# Antibody mutations against an Lrp/AsnC domain

The target (unprefixed residues) is an Lrp/AsnC ligand binding domain-containing protein from Rhodobacterales: MSTCVFIQIRCKPGTTYRVAEEIALRELHSELYSTSGDFDLLMKVYIPGGEDVGKYINDRLLDIDGIERSLTTMTYKVF

Starting antibody Fv, heavy (H:) and light (L:) chains each numbered sequentially: VH: DVQLQESGPSLVKPSQTLSLTCSVTGDSVSIRGWSWIRKFPGNRLEYMGYVKSTGNTYYNPSLKSRISITRDTSKNQYYLDLNSVTTEDTATYYCANFTLKYWGQGTLVTVSA VL: DIVLTQSPATLSVTPGNSVSLSCRASQSVGYLFHWYQQKSHESPRLLIKAISERVSGIPSRFSGSGSGTDFTLSINSVETEDFGMYFCQQRSISSNTFGGGTKLEIK

A model of the two together, with the target as the first chain:
């Protein structure tokens, strides 16, 4: 059973759209948006059942230059 | 450091299947995407395809009916199969990581009778 | 598919001079546009990624620029080790193509 998480990504200055294209190429997300505020991108991801969420995300984003930090928000129930 | 090494036959007959292996060290075949590229006589490069960590593939449309890229995560290897080869498939074949930063040394495959 | 046309096909240059290599796309491409060098009997080497981002270890005399359909690799003060083939590449989910290459040779 998959788990839905949301990931906010802070990018180094000038890299946001390139980072977005790198994420899109890997097809990690179901949805990806640019955002205002402390973070530059918001992505929705479905994590396969049985995976360590933190490891799954880090392994798949680590080779993308330009990411300063990320914040993963777990979800529990869809209304 | 990531290292890649191609292996397989150097000579394949027309109409047969060309099969190559890429052995990967320093990174995991199951976690990242991995690519095959070839260079024809005359120095033209062609991106053949990749396999992603999910097992999903991208294939160059010119090759889609003939190409298969697979992997064996227990051996940390991934593979190229190219069916129904002709002399036009004679090329140097490279494996490479997803971002094309790390390349194997290349293996020349000649297709001739 | 997206065709990348590199020009000139061959560029003869005296070491110490500067050159620009052109790559033109048949339609607009995104930020995942890269340049590679390949010397005889070697594997391709990634020089510039994402239009203008020089890869670690690549000399500062190499630079990339461009957008949309027109892209340029510049080499200031060409050195003898720079001779060889240069390829451009664009990449997206649906397309991944190389240019036909430019041979950089000693004049």

Every structure and effect here is computed rather than measured, with outcomes resting on a structure prediction model's interface score.

## Variant 1: H:threonine 54 to serine

In the starting design, our first reference, H:Thr54 of CDR-H2 makes no lasting target contact. Does removing its methyl group matter?

Result: The variant is comparable by the score and is not kept. Serine makes no lasting contact either.

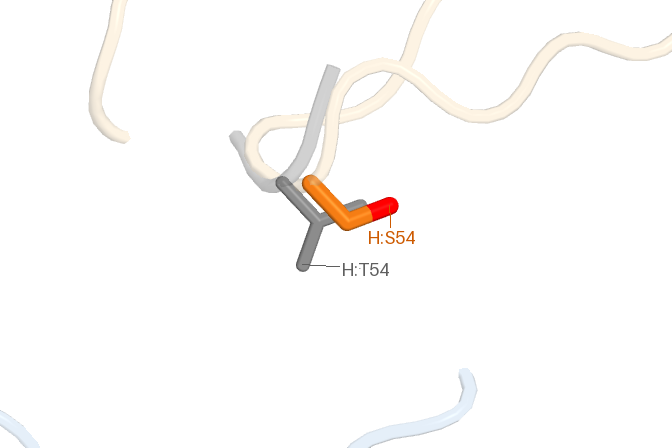
H:threonine 54 to serine, with no target residue near enough to draw; close-ups show old side chains gray, new ones orange and target residues blue. The close-ups each come from a single predicted structure, whose polar contacts are dashed; the description keeps to bonds found in a majority of the models.

## Variant 2: H:lysine 52 to alanine, H:serine 53 to phenylalanine, H:tyrosine 58 to arginine

In CDR-H2, H:Lys52 forms a salt bridge with Glu27, H:Ser53 grazes Arg60, and H:Tyr58 has no regular partner. How does this combination fare?

Result: It is predicted to destabilize the complex and is dropped. The antibody shifts, placing H:Ala52 against Glu21, H:Phe53 against Ala20 and H:Arg58 near Arg18 and Glu21. Losing the Glu27 bridge without a replacement may explain the slip.

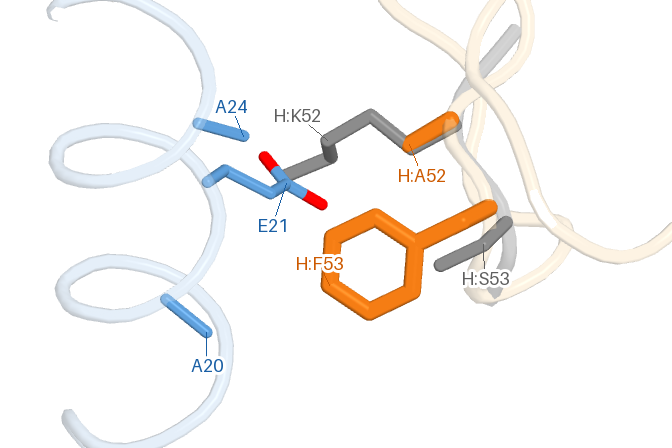
H:serine 53 to phenylalanine and H:lysine 52 to alanine, designs superimposed, with Ala20, Glu21 and Ala24.

## Variant 3: H:serine 53 to phenylalanine, H:threonine 54 to serine, H:threonine 57 to isoleucine

Of these CDR-H2 residues, only H:Ser53 reaches the target, brushing Arg60. What happens when all three change?

Result: The variant is expected to enhance affinity and becomes the reference. H:Phe53 rests against Arg26, Leu28 and Arg60, H:Ser54 skims residues 26–28, and H:Ile57 has no steady contact. Elsewhere, H:Arg32 gains a salt bridge with Asp63. An aromatic ring suits leucine and the flat faces of arginines, making H:Phe53 the likeliest contributor, though it is not tested alone.

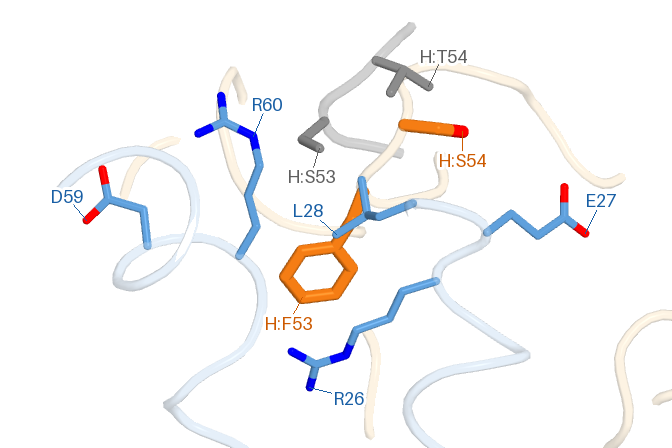
H:serine 53 to phenylalanine and H:threonine 54 to serine, with Arg26, Glu27, Leu28, Asp59 and Arg60.

## Variant 4: H:lysine 52 to alanine, H:tyrosine 58 to arginine, H:phenylalanine 98 to tryptophan

H:Lys52 pairs with Glu27, H:Tyr58 lacks a partner, and H:Phe98 in CDR-H3 lies against Leu25 and Arg26. What follows from moving the charge and enlarging the ring?

Result: Predicted affinity is essentially unchanged, so the reference stays. H:Arg58 takes over the Glu27 bridge, supported by a hydrogen bond from H:Asn56. H:Trp98 keeps the packing and hydrogen-bonds to Glu22, while L:Leu32 loses that residue. Gains and losses may cancel.

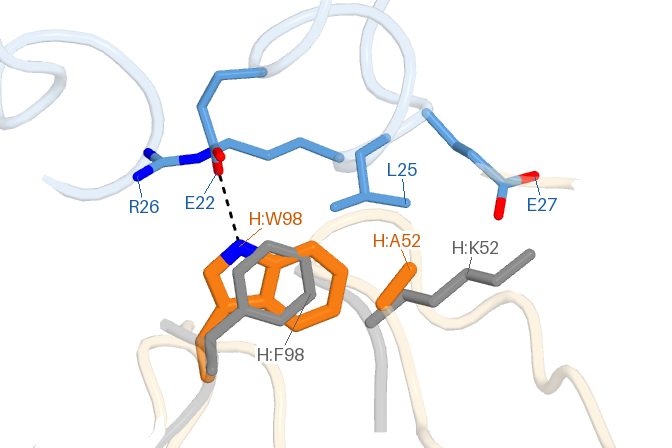
H:phenylalanine 98 to tryptophan and H:lysine 52 to alanine, with Glu22, Leu25, Arg26 and Glu27.

## Variant 5: H:arginine 32 to tyrosine, H:phenylalanine 53 to leucine, H:phenylalanine 98 to tyrosine

H:Arg32 in CDR-H1 engages Asp63 and the Asp59 backbone. H:Phe53 covers Arg26, Leu28 and Arg60, and H:Phe98 covers Leu25 and Arg26. How do the replacements compare?

Result: Far inferior by the score, the variant is discarded. The model cannot place it reliably. Losing the arginine's charge or altering either ring could be responsible.

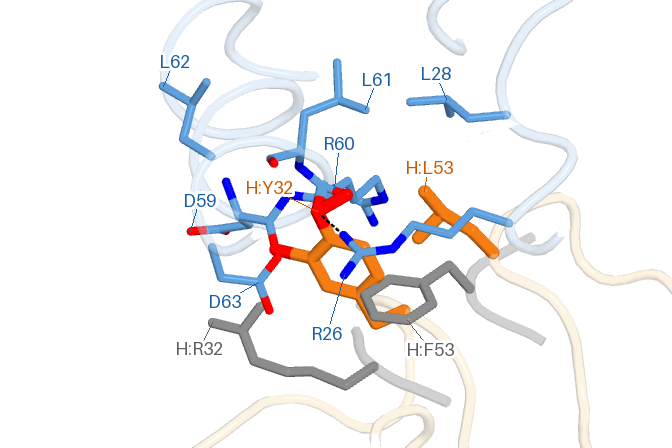
H:phenylalanine 53 to leucine and H:arginine 32 to tyrosine, with Arg26, Leu28 and target residues 59–63.

## Variant 6: H:arginine 32 to serine, H:serine 54 to proline, L:leucine 32 to isoleucine

H:Arg32 contacts Asp59 and Asp63, and H:Ser54 skims residues 26–28. L:Leu32 in CDR-L1 nestles among Arg18, Glu21, Glu22 and Leu25, its backbone hydrogen-bonding to Glu21. What is the combined effect?

Result: The mutations are expected to reduce affinity sharply and are rejected. No dependable binding geometry emerges. Serine lacks arginine's reach, proline constrains the loop and isoleucine branches nearer the backbone; any might contribute.

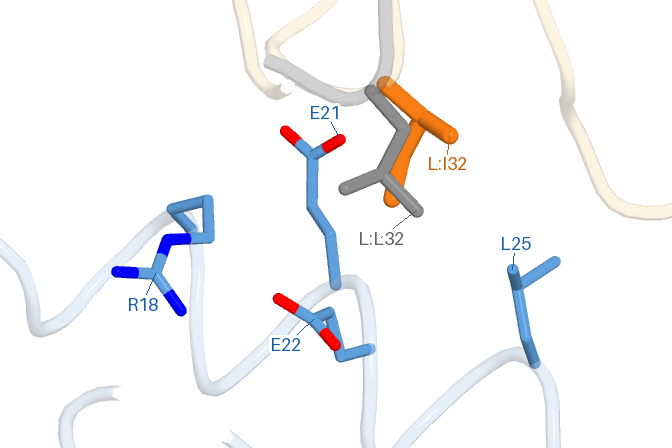
L:leucine 32 to isoleucine, overlaid on the reference, with Arg18, Glu21, Glu22 and Leu25.

## Variant 7: H:serine 54 to alanine, L:tyrosine 31 to arginine, L:alanine 50 to lysine

H:Ser54 touches the target lightly. L:Tyr31 in CDR-L1 lies along Tyr17, Arg18 and Glu21, and L:Ala50 in CDR-L2 meets Arg18. How does added positive charge play out?

Result: The prediction is a strongly destabilized complex, and the reference stands. The antibody binds differently, with both new cations at Asp63, L:Lys50 also near the like-charged Arg26, and H:Ala54 out of contact. Repulsion from Arg18 plausibly disfavors the original arrangement.

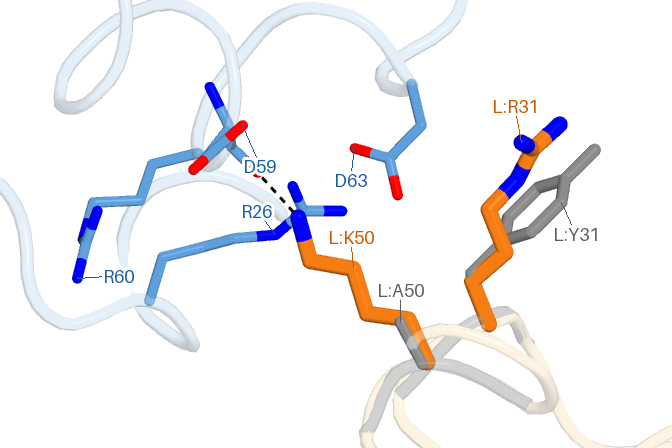
L:tyrosine 31 to arginine and L:alanine 50 to lysine, designs superimposed, with Arg26, Asp59, Arg60 and Asp63.

## Variant 8: H:lysine 52 to alanine, H:tyrosine 58 to arginine, L:glutamate 53 to serine

H:Lys52 bridges to Glu27, H:Tyr58 has no partner, and L:Glu53 in CDR-L2 bridges to Arg18. Where does rearranging these charges lead?

Result: This variant is superior by the score and becomes the reference. H:Arg58 and H:Asn56 hold Glu27, while H:Ala52 fits against Arg26 and Glu27. L:Ser53 loses the Arg18 bridge, and H:Arg32 loses Asp63, so neither pairing seems essential. The heavy-chain pair also appears in variant 4, suggesting that L:Ser53 helps or H:Trp98 offsets a gain; the contacts do not settle which.

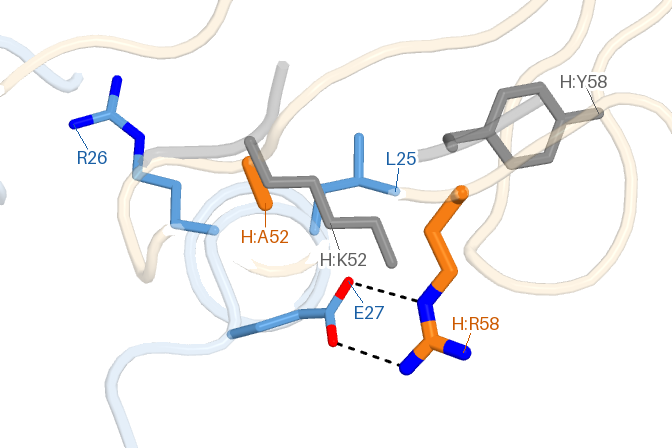
H:lysine 52 to alanine and H:tyrosine 58 to arginine, with Leu25, Arg26 and Glu27.

## Variant 9: H:tyrosine 50 to isoleucine, H:arginine 58 to asparagine, L:arginine 91 to leucine

H:Tyr50 in CDR-H2 grazes Leu25 and Glu27, H:Arg58 pairs with Glu27, and L:Arg91 in CDR-L3 leans on Leu25. What do shorter, neutral side chains do here?

Result: They are predicted to destabilize the complex greatly and are dropped. L:Leu91 still meets Leu25, but H:Ile50 has no steady contact and H:Asn58 offers Glu27 only a hydrogen bond. H:Ala52 and H:Phe98 also lose packing. Leaving Glu27 without a countercharge is one likely cost.

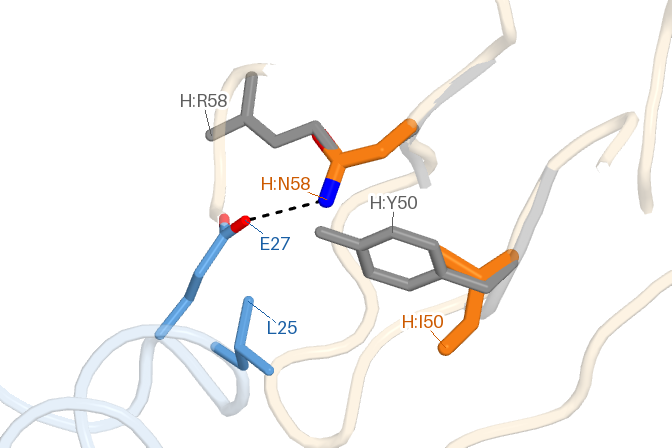
H:arginine 58 to asparagine and H:tyrosine 50 to isoleucine, with Leu25 and Glu27.

## Variant 10: H:isoleucine 31 to asparagine, H:arginine 32 to tyrosine, L:leucine 32 to histidine

H:Ile31 in CDR-H1 rests on Asp59 and Arg60, H:Arg32 hydrogen-bonds to the Asp59 backbone, and L:Leu32 contacts Glu21, Glu22 and Leu25. How does the interface respond?

Result: Expected affinity is greatly reduced, and the variant is set aside. Its placement is too uncertain to read contacts. Polar replacements for two hydrophobic residues may weaken packing on both chains.

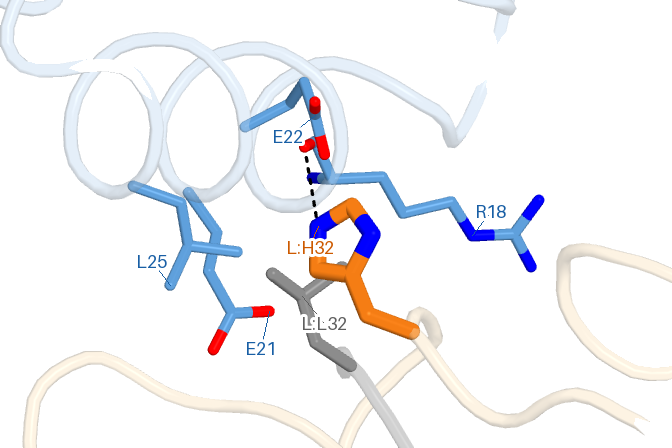
L:leucine 32 to histidine, with Arg18, Glu21, Glu22 and Leu25.

## Variant 11: H:phenylalanine 53 to methionine, H:serine 54 to histidine, L:tyrosine 31 to glutamine

H:Phe53 covers Arg26, Leu28 and Arg60, H:Ser54 now shares a backbone hydrogen bond with Arg26, and L:Tyr31 lines Tyr17, Arg18 and Glu21. What does this trio change?

Result: The score rates it far inferior, leaving the reference in place. The antibody reorients: H:Met53 meets Ala20 and Ala24, H:His54 meets Tyr17 and Glu21, and L:Gln31 disengages. The lost rings may have helped set the orientation.

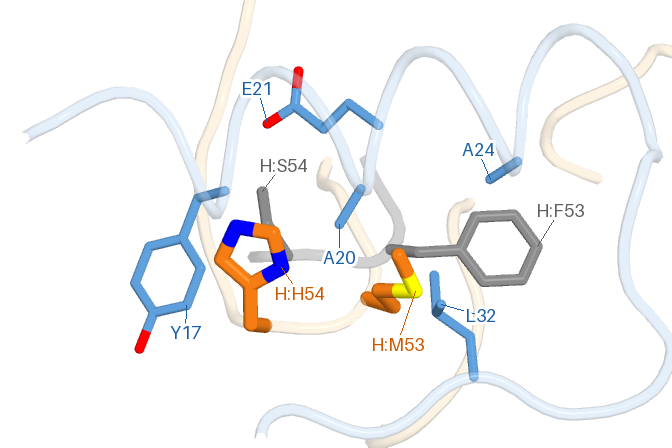
H:phenylalanine 53 to methionine and H:serine 54 to histidine, designs superimposed, with the target's Tyr17, Ala20, Glu21, Ala24 and Leu32.

## Variant 12: L:leucine 32 to tyrosine

L:Leu32 sits against the helix at Glu21, Glu22 and Leu25. How does a larger side chain compare?

Result: This mutation alone is expected to reduce affinity markedly and is not kept. Tyrosine retains the packing and hydrogen-bonds to Glu22, but the backbone bond to Glu21 disappears, and L:Tyr31 leaves Tyr17. Despite some new heavy-chain polar contacts, the ring probably disturbs a close fit.

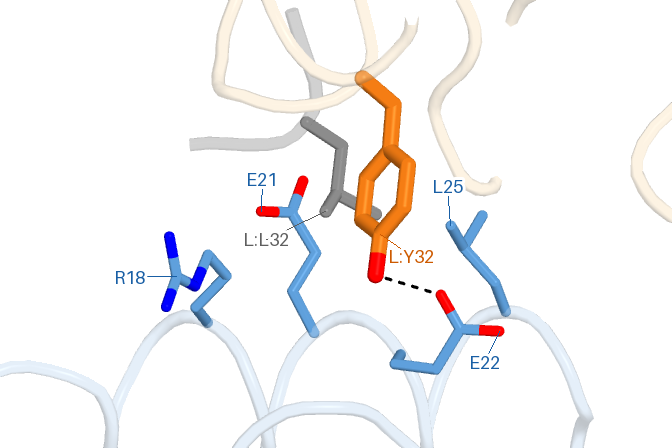
L:leucine 32 to tyrosine, with Arg18, Glu21, Glu22 and Leu25.

## Variant 13: H:tyrosine 50 to alanine, H:phenylalanine 53 to isoleucine, L:glycine 30 to serine

H:Tyr50 brushes Leu25 and Glu27, H:Phe53 covers Arg26, Leu28 and Arg60, and L:Gly30 in CDR-L1 just reaches Glu21. What is the outcome?

Result: Severe destabilization is predicted, with no trustworthy placement, so the reference remains. Every variant replacing H:Phe53 fares badly, which points to the ring, although other mutations always accompany its loss.

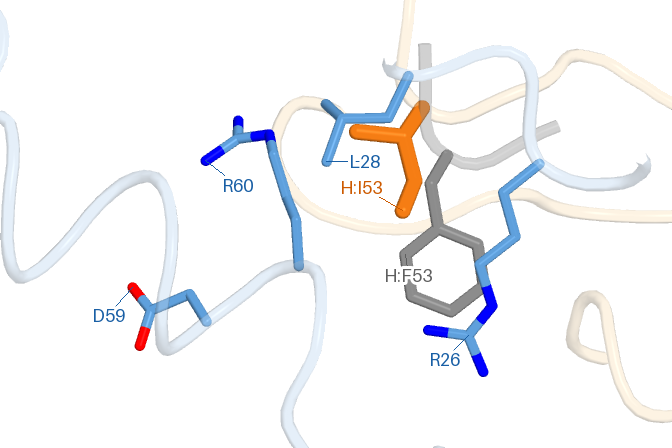
H:phenylalanine 53 to isoleucine, with Arg26, Leu28, Asp59 and Arg60.

## Variant 14: L:serine 94 to leucine

L:Ser94 in CDR-L3 has no consistent target contact. Does a hydrophobic replacement make a difference?

Result: The variant is level by the score and is not adopted. Leucine finds no partner either.

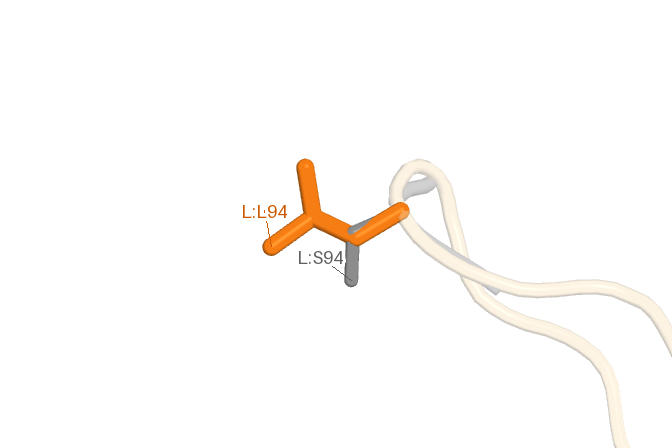
L:serine 94 to leucine, with no target residue near enough to draw.

## Variant 15: H:tyrosine 50 to asparagine

H:Tyr50 only grazes Leu25 and Glu27. What does a smaller polar residue do?

Result: Asparagine is predicted to stabilize the complex and is kept. It makes no steady target contact, so the contacts leave the gain unexplained. It may give neighboring residues room around Glu27, but isoleucine and alanine appear only in poorly ranked combinations, so size alone is not established.

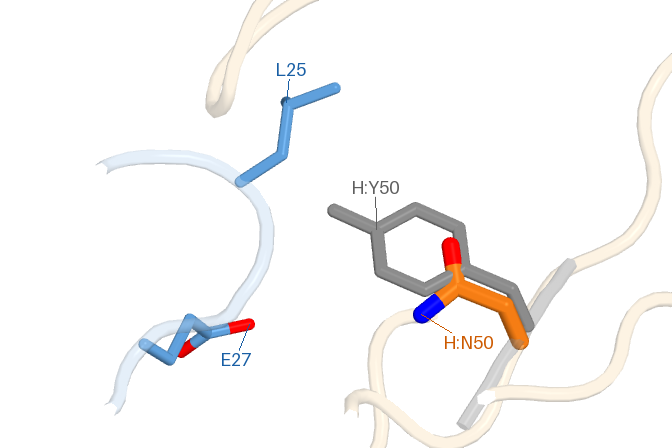
H:tyrosine 50 to asparagine, with Leu25 and Glu27.

## The resulting design

Variant 15 is the best overall, far superior to the start by the score, with a confidently modelled interface. It carries H:Asn50, H:Ala52, H:Phe53, H:Ser54, H:Ile57, H:Arg58 and L:Ser53.

Its sequence: VH: DVQLQESGPSLVKPSQTLSLTCSVTGDSVSIRGWSWIRKFPGNRLEYMGNVAFSGNIRYNPSLKSRISITRDTSKNQYYLDLNSVTTEDTATYYCANFTLKYWGQGTLVTVSA VL: DIVLTQSPATLSVTPGNSVSLSCRASQSVGYLFHWYQQKSHESPRLLIKAISSRVSGIPSRFSGSGSGTDFTLSINSVETEDFGMYFCQQRSISSNTFGGGTKLEIK

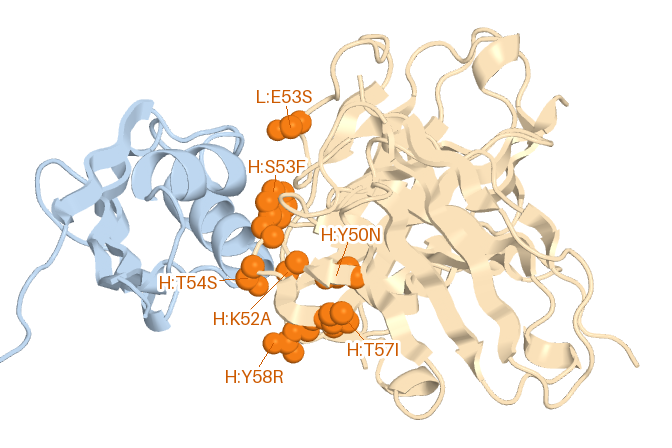
The whole final complex, target pale blue and antibody pale orange, with side chains that differ from the start as orange spheres.

## What this target wants

Along the helix from Tyr17 to Arg26, the predictions favor close packing by aromatic L:Tyr31, aliphatic L:Leu32, small L:Ala50 and aromatic H:Phe98. Around Arg26 and Arg60, they favor a ring at H:53, with H:Ile31 and H:Arg32 holding Asp59. Glu27 appears to want a positive partner, supplied by H:Arg58 and supported by small or polar neighbors: H:Ala52, H:Ser54 and H:Asn56. At H:50, asparagine is preferred to tyrosine.

The clearest thing to avoid is tyrosine at L:32. Combined mutations also argue, less directly, against cations near Arg18, leaving Glu27 without a countercharge, and replacing H:Arg32, H:Phe53 or L:Tyr31. An added hydrogen bond or salt bridge need not improve the prediction when the surrounding fit suffers.